Researcher: The surface this antibody Fv covers on ribosome-recycling factor from Candidatus Azambacteria is made of helix faces and neighbouring loops, with charged residues around a largely hydrophobic patch.

Target: MHQSELKHMREQMEKTVEHFKSETASLRTGRASPALVEGIVVEYYGQTMPLVQVASISSPSSQMLVIQPWDKNALEPIQKAILQSPLGIAPIVDKDIIRLTLPSLTEERRAGLIKLLDQKVEEARIAIRQEREDAMRKVQKMKEEGTLREDDFFKVKTEIQKIVDEFNNDKIKMLRDKKEKEIMTV

Starting Fv: VH: EVQLQQSGPGLVKPSQTLSLTCAISGDSIDFVFNIWNWIRQSPSRGLEWLGRTYYDEKWHNDYAVSVKSRITINPDTSKNQFSLQLNSVTPEDTAVYYCARGRAINVWNPGASTIDVWGQGTMVTVSS VL: QAVVTQPASVSGSPGQSITISCTGTSSNIGGYNYVSWYQQHPGKAPKLIIYEVSKRPSGISYRFSGSKSGNTASLTISGLQAEDEANYYCSSYTNGYSFGGGTKVTVL

Co-folded model of the target and the binder:
């Protein structure tokens, strides 16, 4: 009976870990990737189409994208589309290509990413604490109703705390430290 | 917990300046990924973004075209507050005014931010 | 400025699922994943319920989900409850924020 409550608590904590992974994956470091611009919509000969369909896109460095249109008549439409996009980077036209240079990650921005990461860690730890409190409430009720012996109750409390420590220290903290290292090496 | 507390007069005469203040607690106005917005809501216009201020090496402002000639948004780092001034108001400026935090998700382009925290709202009536 | 369009109202019975559409263009909803959804009860400020098309902030019920297909974003509320009766707004970002006109959800 109390084993199903421990299993349920663990399942909820796994959902919390998966949510944390999803949230920290969205913390972008600003590395150049064709994905940043592939979907920018270009108006070309009266038609609208994604940038990837009218140009080749490459990233010769971590801070640069090069866009080479199949047709040089697309240069001006592509430049206009990039300027009108929420990308926020001014394209530089050099003969038959367009270059986009991403700004460097400043120490202030790096520190800001760490702060955002730690806010997500705190949110995850709060959720784990709530899941612990929910499980403890159910186990306490089982003891009060007589469906759980007192010696089993203390064993369950100890096991609950071991699981909480596993998720906080061996899962959330390890994922946080890994992401921190990724932020610091950009 | 981040909270935005608005203050300012609820009645403004036509041709005068609407002035509101938003005080920030639980967050820093000059945090590099924070974008501080003013948005208003009226029955006839719905939700309307007015503009923003944010700090990235210096203070930046972006204003909606519809109010660009009349609006000023100022940060005050010493008080952890930011303000709205809207000049030459008319009855069409009657609305509930909200301050709101945007959180930038792009480290080099704050324009792609998500508005995630709202102030309580201030009803401002422009009437004689 | 880009304009996004929502239906004026949607209704459903408790326990049902409803979907609210937000239609824009390839220049905003179709081309970018900067779509958010807000819930607003009468007399209250809007509350963020979905961002980046389908992501839920901490504390938002799993009954709320978001998706996008082509130029249309959708908010789905499953297991409809009386407290879900509110106005719902989508937003997109390009050169500023654009909000839909709102959809009043009525729980029958």
């Amino acid at each position: 009976m109390h084993q199903s409550e421990l299993k349920h608590m663990r399942e909820q904590m796994e959902k919390t870990v998966e949510h944390f992974k999803s949230e920290t994956a969205s913390l972008r470091t600003g590395r150049a990737s064709p994905a940043l611009v592939e979907g920018i919509v270009v108006e070309y000969y009266g038609q609208t189409m994604p940038l990837v369909q009218v140009a080749s896109i490459s990233s010769p460095s971590s801070q640069m994208l090069v866009i080479q249109p199949w047709d040089k008549n697309a240069l001006e439409p592509i430049q206009k589309a990039i300027l009108q996009s929420p990308l926020g980077i001014a394209p530089i036209v050099d003969k038959d290509i367009i270059r986009l240079t991403l700004p460097s990650l400043t120490e202030e921005r790096r520190a800001g990413l760490i702060k955002l990461l730690d806010q997500k860690v705190e949110e995850a730890r709060i959720a784990i604490r709530q899941e612990r409190e929910d499980a403890m409430r159910k186990v306490q009720k089982m003891k009060e109703e007589g469906t759980l012996r007192e010696d089993d109750f203390f064993k369950v409390k100890t096991e609950i705390q071991k699981i909480v420590d596993e998720f906080n220290n061996d899962k959330i903290k390890m994922l946080r430290d890994k992401k921190e290292k990724e932020i610091m090496t950009v | 917990e981040v909270q935005l507390q608005q203050s300012g007069p609820g009645l403004v005469k036509p041709s005068q300046t609407l002035s509101l203040t938003c005080a920030i607690s639980g967050d820093s106005i000059d945090f590099v990924f924070n974008i501080w917005n003013w948005i208003r809501q009226s029955p006839s216009r719905g939700l309307e973004w007015l503009g923003r201020t944010y700090y990235d090496e210096k203070w930046h402002n972006d204003y909606a075209v519809s109010v660009k000639s009349r609006i000023t948004i100022n940060p005050d780092t010493s008080k952890n507050q930011f303000s709205l001034q809207l000049n030459s108001v008319t009855p069409e400026d009657t609305a509930v005014y909200y301050c709101a935090r945007g959180r930038a998700i792009n480290v080099w382009n704050p324009g792609a931010s998500t508005i995630d925290v709202w102030g309580q709202g201030t009803m401002v009536t422009v009437s004689s | 400025q880009a304009v996004v369009t929502q239906p004026a109202s949607v209704s459903g019975s408790p326990g049902q699922s409803i979907t609210i559409s937000c239609t824009g263009t390839s220049s905003n909803i179709g081309g970018y994943n900067y779509v958010s959804w807000y819930q607003q009860h009468p007399g209250k400020a809007p509350k963020l319920i979905i961002y980046e098309v389908s992501k839920r902030p901490s504390g938002i019920s799993y009954r709320f989900s978001g998706s996008k297909s082509g130029n249309t974003a959708s908010l789905t509320i499953s297991g409809l409850q009386a407290e879900d009766e509110a106005n719902y707004y989508c937003s997109s970002y390009t050169n500023g924020y654009s909000f839909g006109g709102g959809t009043k959800v009525t729980v029958l």

Numbering runs sequentially along each chain. Binder residues are marked VH or VL, and unmarked ones are the target's. How does the Fv sit?

Modeller: All structures and binding effects here are predicted, not measured. VH F31 and VH F33 cover the helix around G112 and L116, and VH D56 forms a salt bridge with R109. From CDR-H3, VH W108 nestles among G30, L36, I89, L102 and P103. CDR-L1 meets S85 and P86. Each mutant is compared with the baseline, the best design so far.

Researcher: VL N95, in CDR-L3, has no steady contact with the target. What does VL N95R do?

Modeller: It ranks far better and becomes the baseline. The arginine reaches Q84, plausibly thanks to its length. VL Y32 gains a hydrogen bond to the V41 backbone, while the VH N109 bond to the P86 backbone and the VL E52 salt bridge with R28 disappear. With so much shifting, Q84 may be only part of the explanation.

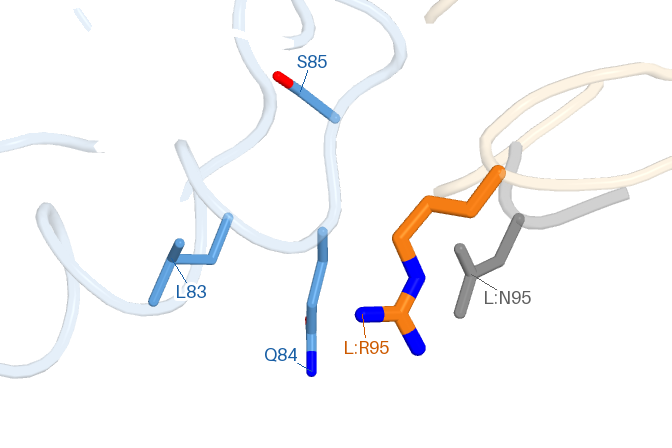
VL N95R beside L83, Q84 and S85, with the old side chain gray, the new one orange and target residues blue. The close-ups each come from a single predicted structure, whose polar contacts are dashed; only those that persist from model to model count as bonds in the text.

Researcher: VH N106, in CDR-H3, grazes P86 and L87, and VL T94, in CDR-L3, brushes Q84, S85 and P86. What about VH N106L with VL T94S?

Modeller: Predicted binding is improved, and both carry forward. The leucine rests against L87, while the serine only skims P86. VH W108 gains a hydrogen bond to the L87 backbone, the P86 bond and R28 salt bridge return, and VL Y32 leaves V41. A nonpolar neighbour probably suits L87, though the two mutations cannot be separated.

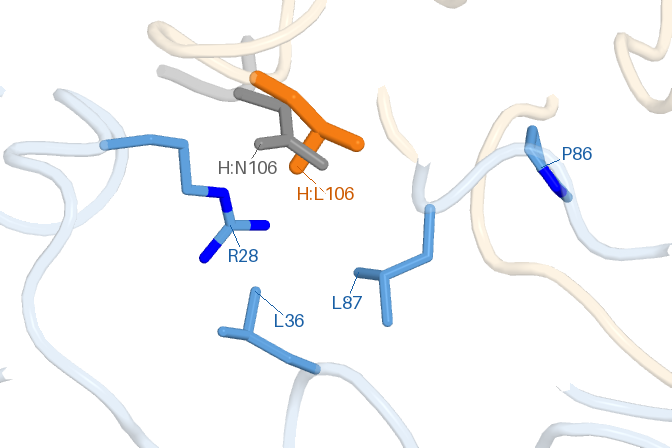
VH N106L with R28, L36, P86 and L87.

Researcher: VH F33, in CDR-H1, lies against R109, G112, L113 and L116. VH N109 bonds to the P86 backbone, and VL Y32 touches S85 and P86. Suppose we combine VH F33E, VH N109Q and VL Y32T?

Modeller: That mutant scores far below the baseline, which stands. It cannot be placed reliably on the target, so there are no new contacts to read. Burying a carboxylate against leucines is probably costly, but any of the three mutations could contribute.

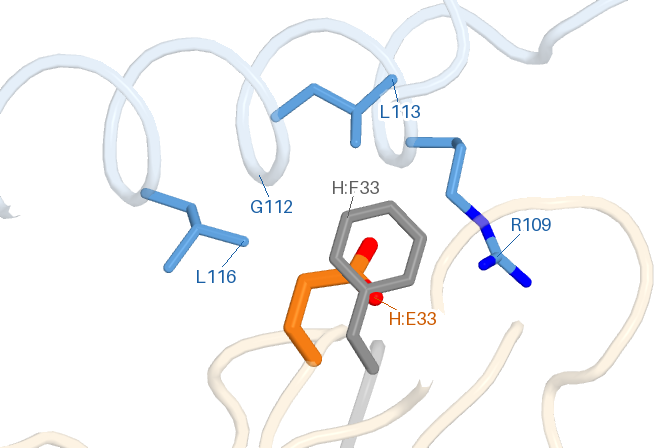
VH F33E with R109, G112, L113 and L116.

Researcher: VH V107, in CDR-H3, contacts R28, T29, L105 and L113, and its backbone hydrogen-bonds to R109. How does VH V107P fare?

Modeller: It is a better predicted binder and takes over as the baseline. Proline keeps all those contacts, so its ring may help by holding the loop in a shape that already fits. Elsewhere, VH N109 gains a bond to the L87 backbone, VL S58 replaces VL Y51 as the partner of E23, and VL R95 lets go of Q84.

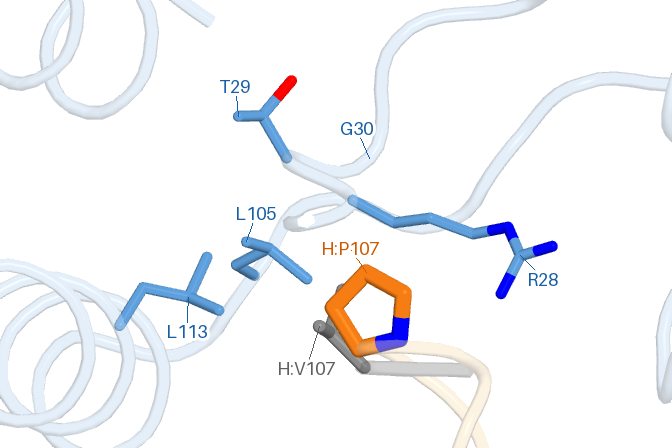
VH V107P with R28, T29, G30, L105 and L113.

Researcher: Now VH L106 touches L87, and VH P107 sits among R28, T29, L105 and L113. What happens with VH L106S plus VH P107W?

Modeller: Predicted binding is reduced, so neither is kept. The serine meets R28 instead of L87. The tryptophan spreads toward G30, P103 and S104, losing L113 and the backbone bond to R109, and the VL E52 salt bridge with R28 breaks. The large ring may fit poorly, or the lost leucine may be missed.

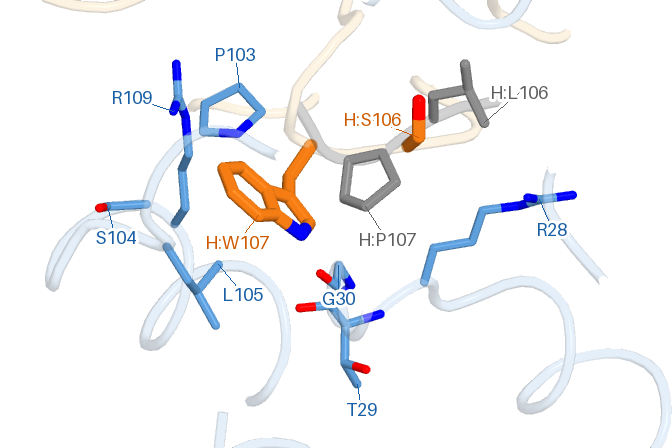
VH P107W and VH L106S with R28, T29, G30, L105 and R109.

Researcher: And VH P107N alone, replacing that same proline between the R28 loop and the leucines?

Modeller: It ranks worse, and the proline stays. Asparagine retains L105, L113 and the backbone bond to R109, but loses R28 and T29. A polar amide likely suits those leucines less well, and it restrains the loop less.

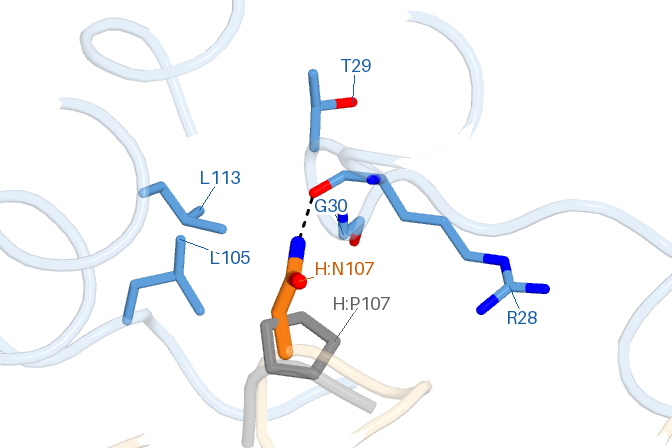
VH P107N with R28, T29, G30, L105 and L113.

Researcher: VL G31, in CDR-L1, only just reaches G39, I40 and V41. What comes of VL G31F?

Modeller: Predicted binding is essentially unchanged, as is the baseline. The ring lies against A81, Q84 and S85, and its backbone bonds to that of V41. These added contacts bring no clear gain, perhaps because giving up glycine's flexibility offsets them.

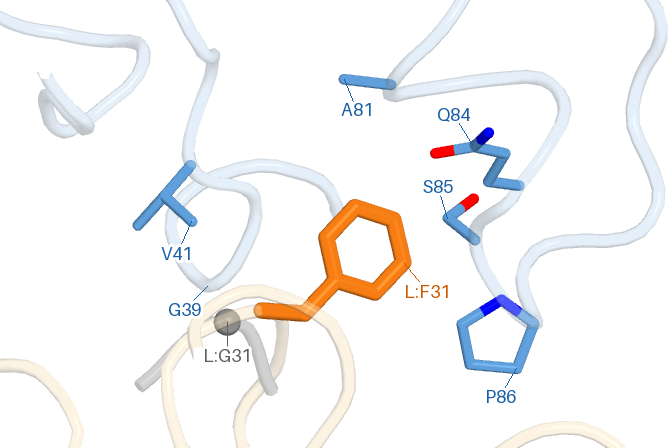
VL G31F with G39, V41, A81, Q84, S85 and P86.

Researcher: VH Y55, in CDR-H2, makes no lasting contact with the target. How about VH Y55K?

Modeller: It scores about level with the baseline and is not adopted. The lysine finds no steady partner either, even with the acidic E108 in the vicinity.

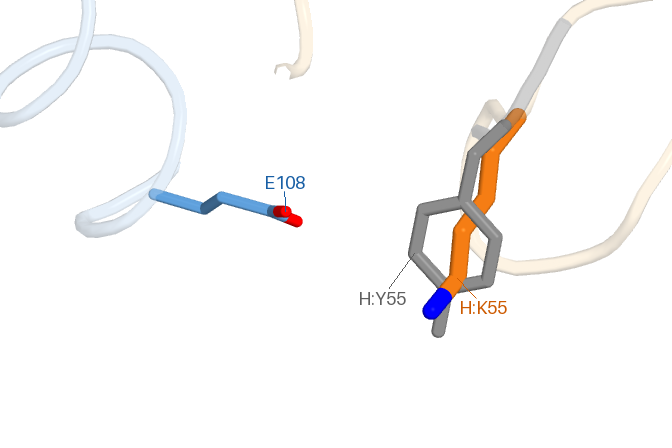
VH Y55K with E108.

Researcher: What if VH Y55K is paired with VL G31A, replacing the glycine that brushes G39, I40 and V41?

Modeller: The pair ranks about the same, so the baseline holds. Alanine touches V41, and the lysine remains unengaged. Both positions seem peripheral to the fit.

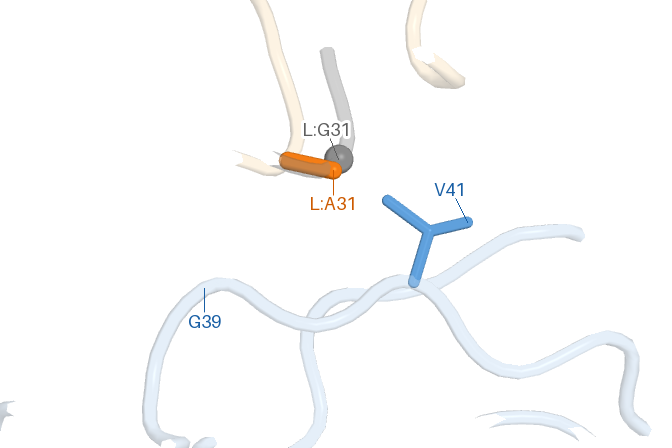
VL G31A with G39 and V41.

Researcher: VL Y32 leans on S85 and P86. What is expected of VL Y32F?

Modeller: It should neither help nor hurt, and tyrosine stays. Phenylalanine keeps both contacts, suggesting the hydroxyl adds little here.

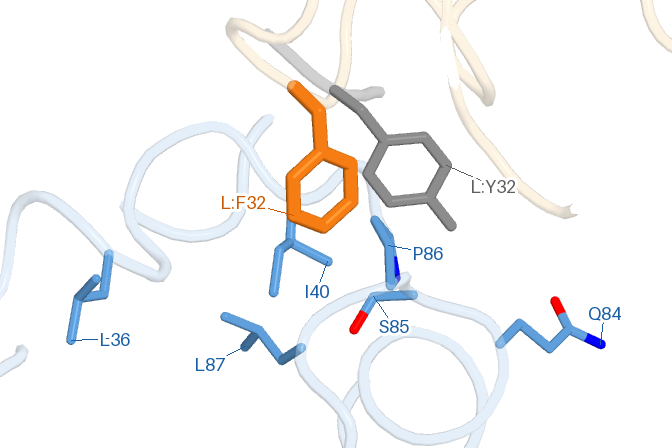
VL Y32F with L36, I40, S85, P86 and L87.

Researcher: VH D56, in CDR-H2, forms the salt bridge with R109. Where does VH D56E land?

Modeller: About level with the baseline, which keeps its aspartate. Glutamate preserves the bridge, although VL S58 loses its bond to E23. The flexible arginine can apparently accommodate either length of acid.

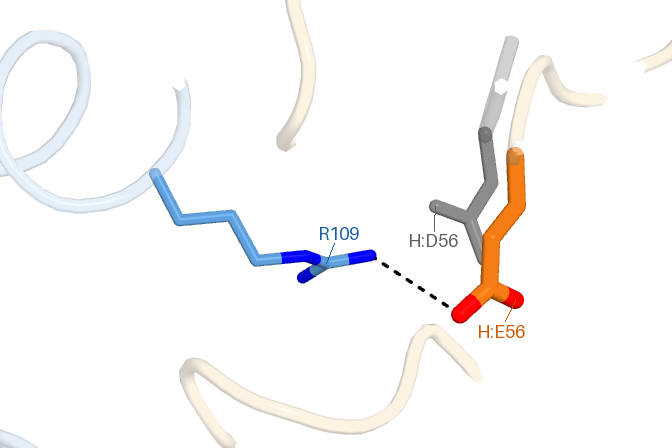
VH D56E with R109.

Researcher: Take VH F33N, VH I105D and VL G31N together. The phenylalanine covers R109, G112, L113 and L116, the CDR-H3 isoleucine grazes R28, and the glycine skims G39 through V41.

Modeller: This is a far poorer predicted binder, with no trustworthy placement on the target, and it is dropped. Both mutants that make VH F33 polar fare this way, which suggests the helix needs hydrophobic cover. Neither isolates that mutation, however.

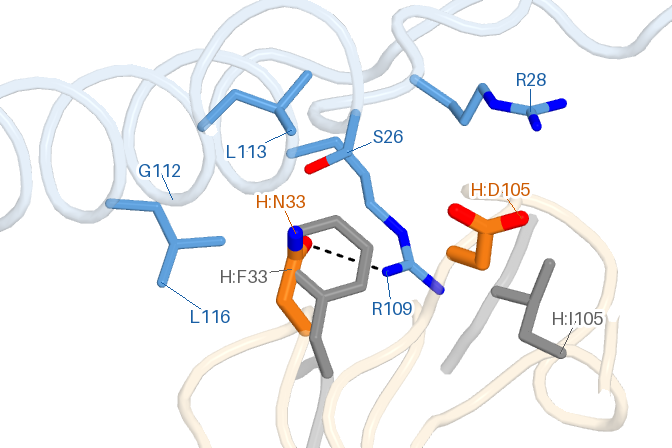
VH F33N and VH I105D with R28, R109, G112, L113 and L116.

Researcher: Back at VL Y32, against S85 and P86, what does VL Y32Q give?

Modeller: Predicted binding is about unchanged, and the mutation is left out. Glutamine keeps P86, loses S85 and makes a backbone-to-backbone bond with G39. An aromatic ring seems optional here.

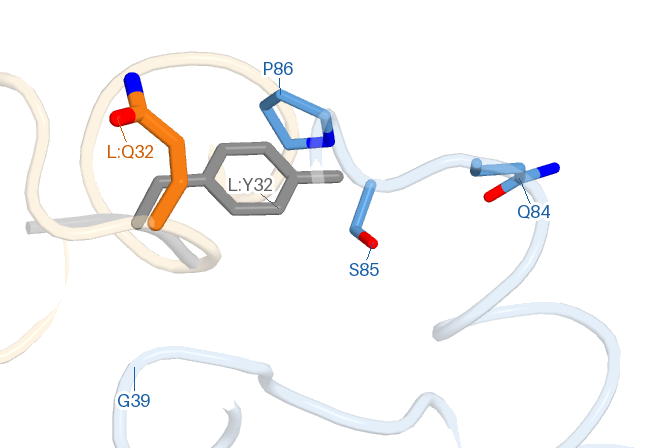
VL Y32Q with G39, Q84, S85 and P86.

Researcher: VH L106 rests on L87, VL Y34 in CDR-L1 touches P86, and the framework residue VL Y51 just brushes S26. What about VH L106F, VL Y34I and VL Y51H?

Modeller: The mutant scores above the baseline, and all three are kept. Phenylalanine spans R28, P86 and L87, isoleucine holds on to P86, and histidine has no steady contact. VL Y32 gains I40 and a bond to the L36 backbone, while VH N109 loses its L87 bond. The broader nonpolar cover from the phenylalanine is a plausible reason, but its share is not isolated.

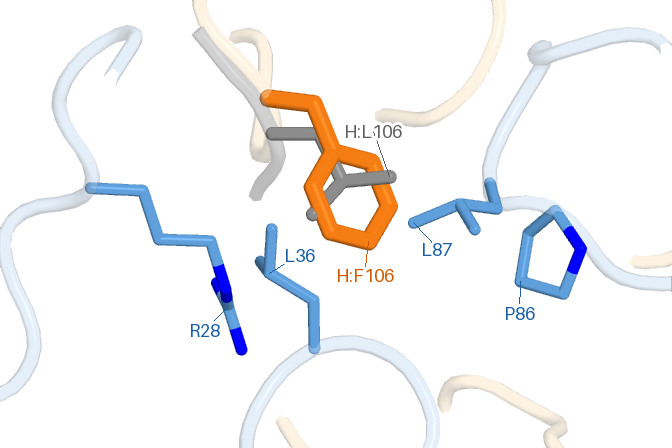
VH L106F with R28, L36, P86 and L87.

Researcher: Which design is best overall?

Modeller: That last mutant, which ranks far better than the start and has a confidently predicted interface. It carries VH N106F, VH V107P, VL Y34I, VL Y51H, VL T94S and VL N95R.

Final Fv: VH: EVQLQQSGPGLVKPSQTLSLTCAISGDSIDFVFNIWNWIRQSPSRGLEWLGRTYYDEKWHNDYAVSVKSRITINPDTSKNQFSLQLNSVTPEDTAVYYCARGRAIFPWNPGASTIDVWGQGTMVTVSS VL: QAVVTQPASVSGSPGQSITISCTGTSSNIGGYNIVSWYQQHPGKAPKLIIHEVSKRPSGISYRFSGSKSGNTASLTISGLQAEDEANYYCSSYSRGYSFGGGTKVTVL

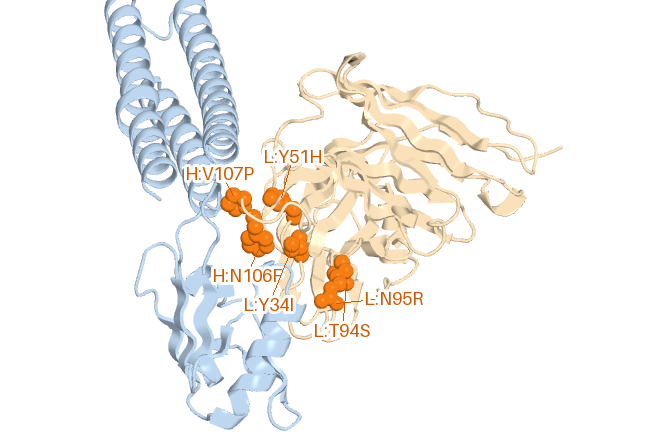
The final complex, with the target pale blue, the binder pale orange and side chains that differ from the start as orange spheres.

Researcher: So what does this target want from a binder?

Modeller: The predictions favor hydrophobic cover on two neighbouring areas. VH F31 and VH F33 lie on the helix around G112 and L116. In CDR-H3, they favor a large nonpolar residue at VH 106 against P86 and L87, and a compact, rigid proline at VH 107 against L105 and L113. VH W108 sits among L36, I89 and L102, though it is never varied.

Around these, an acid of either length at VH 56 pairs with R109, and VL E52 pairs with R28. Arginine is strongly favored over asparagine at VL 95, although the final contacts do not explain why. VL 31, VL 32 and VH 55 tolerate some variety without clear gain. The predictions argue against asparagine at VH 107 and, less certainly because other mutations accompany them, against tryptophan there, serine at VH 106, and polar or charged replacements for VH F33.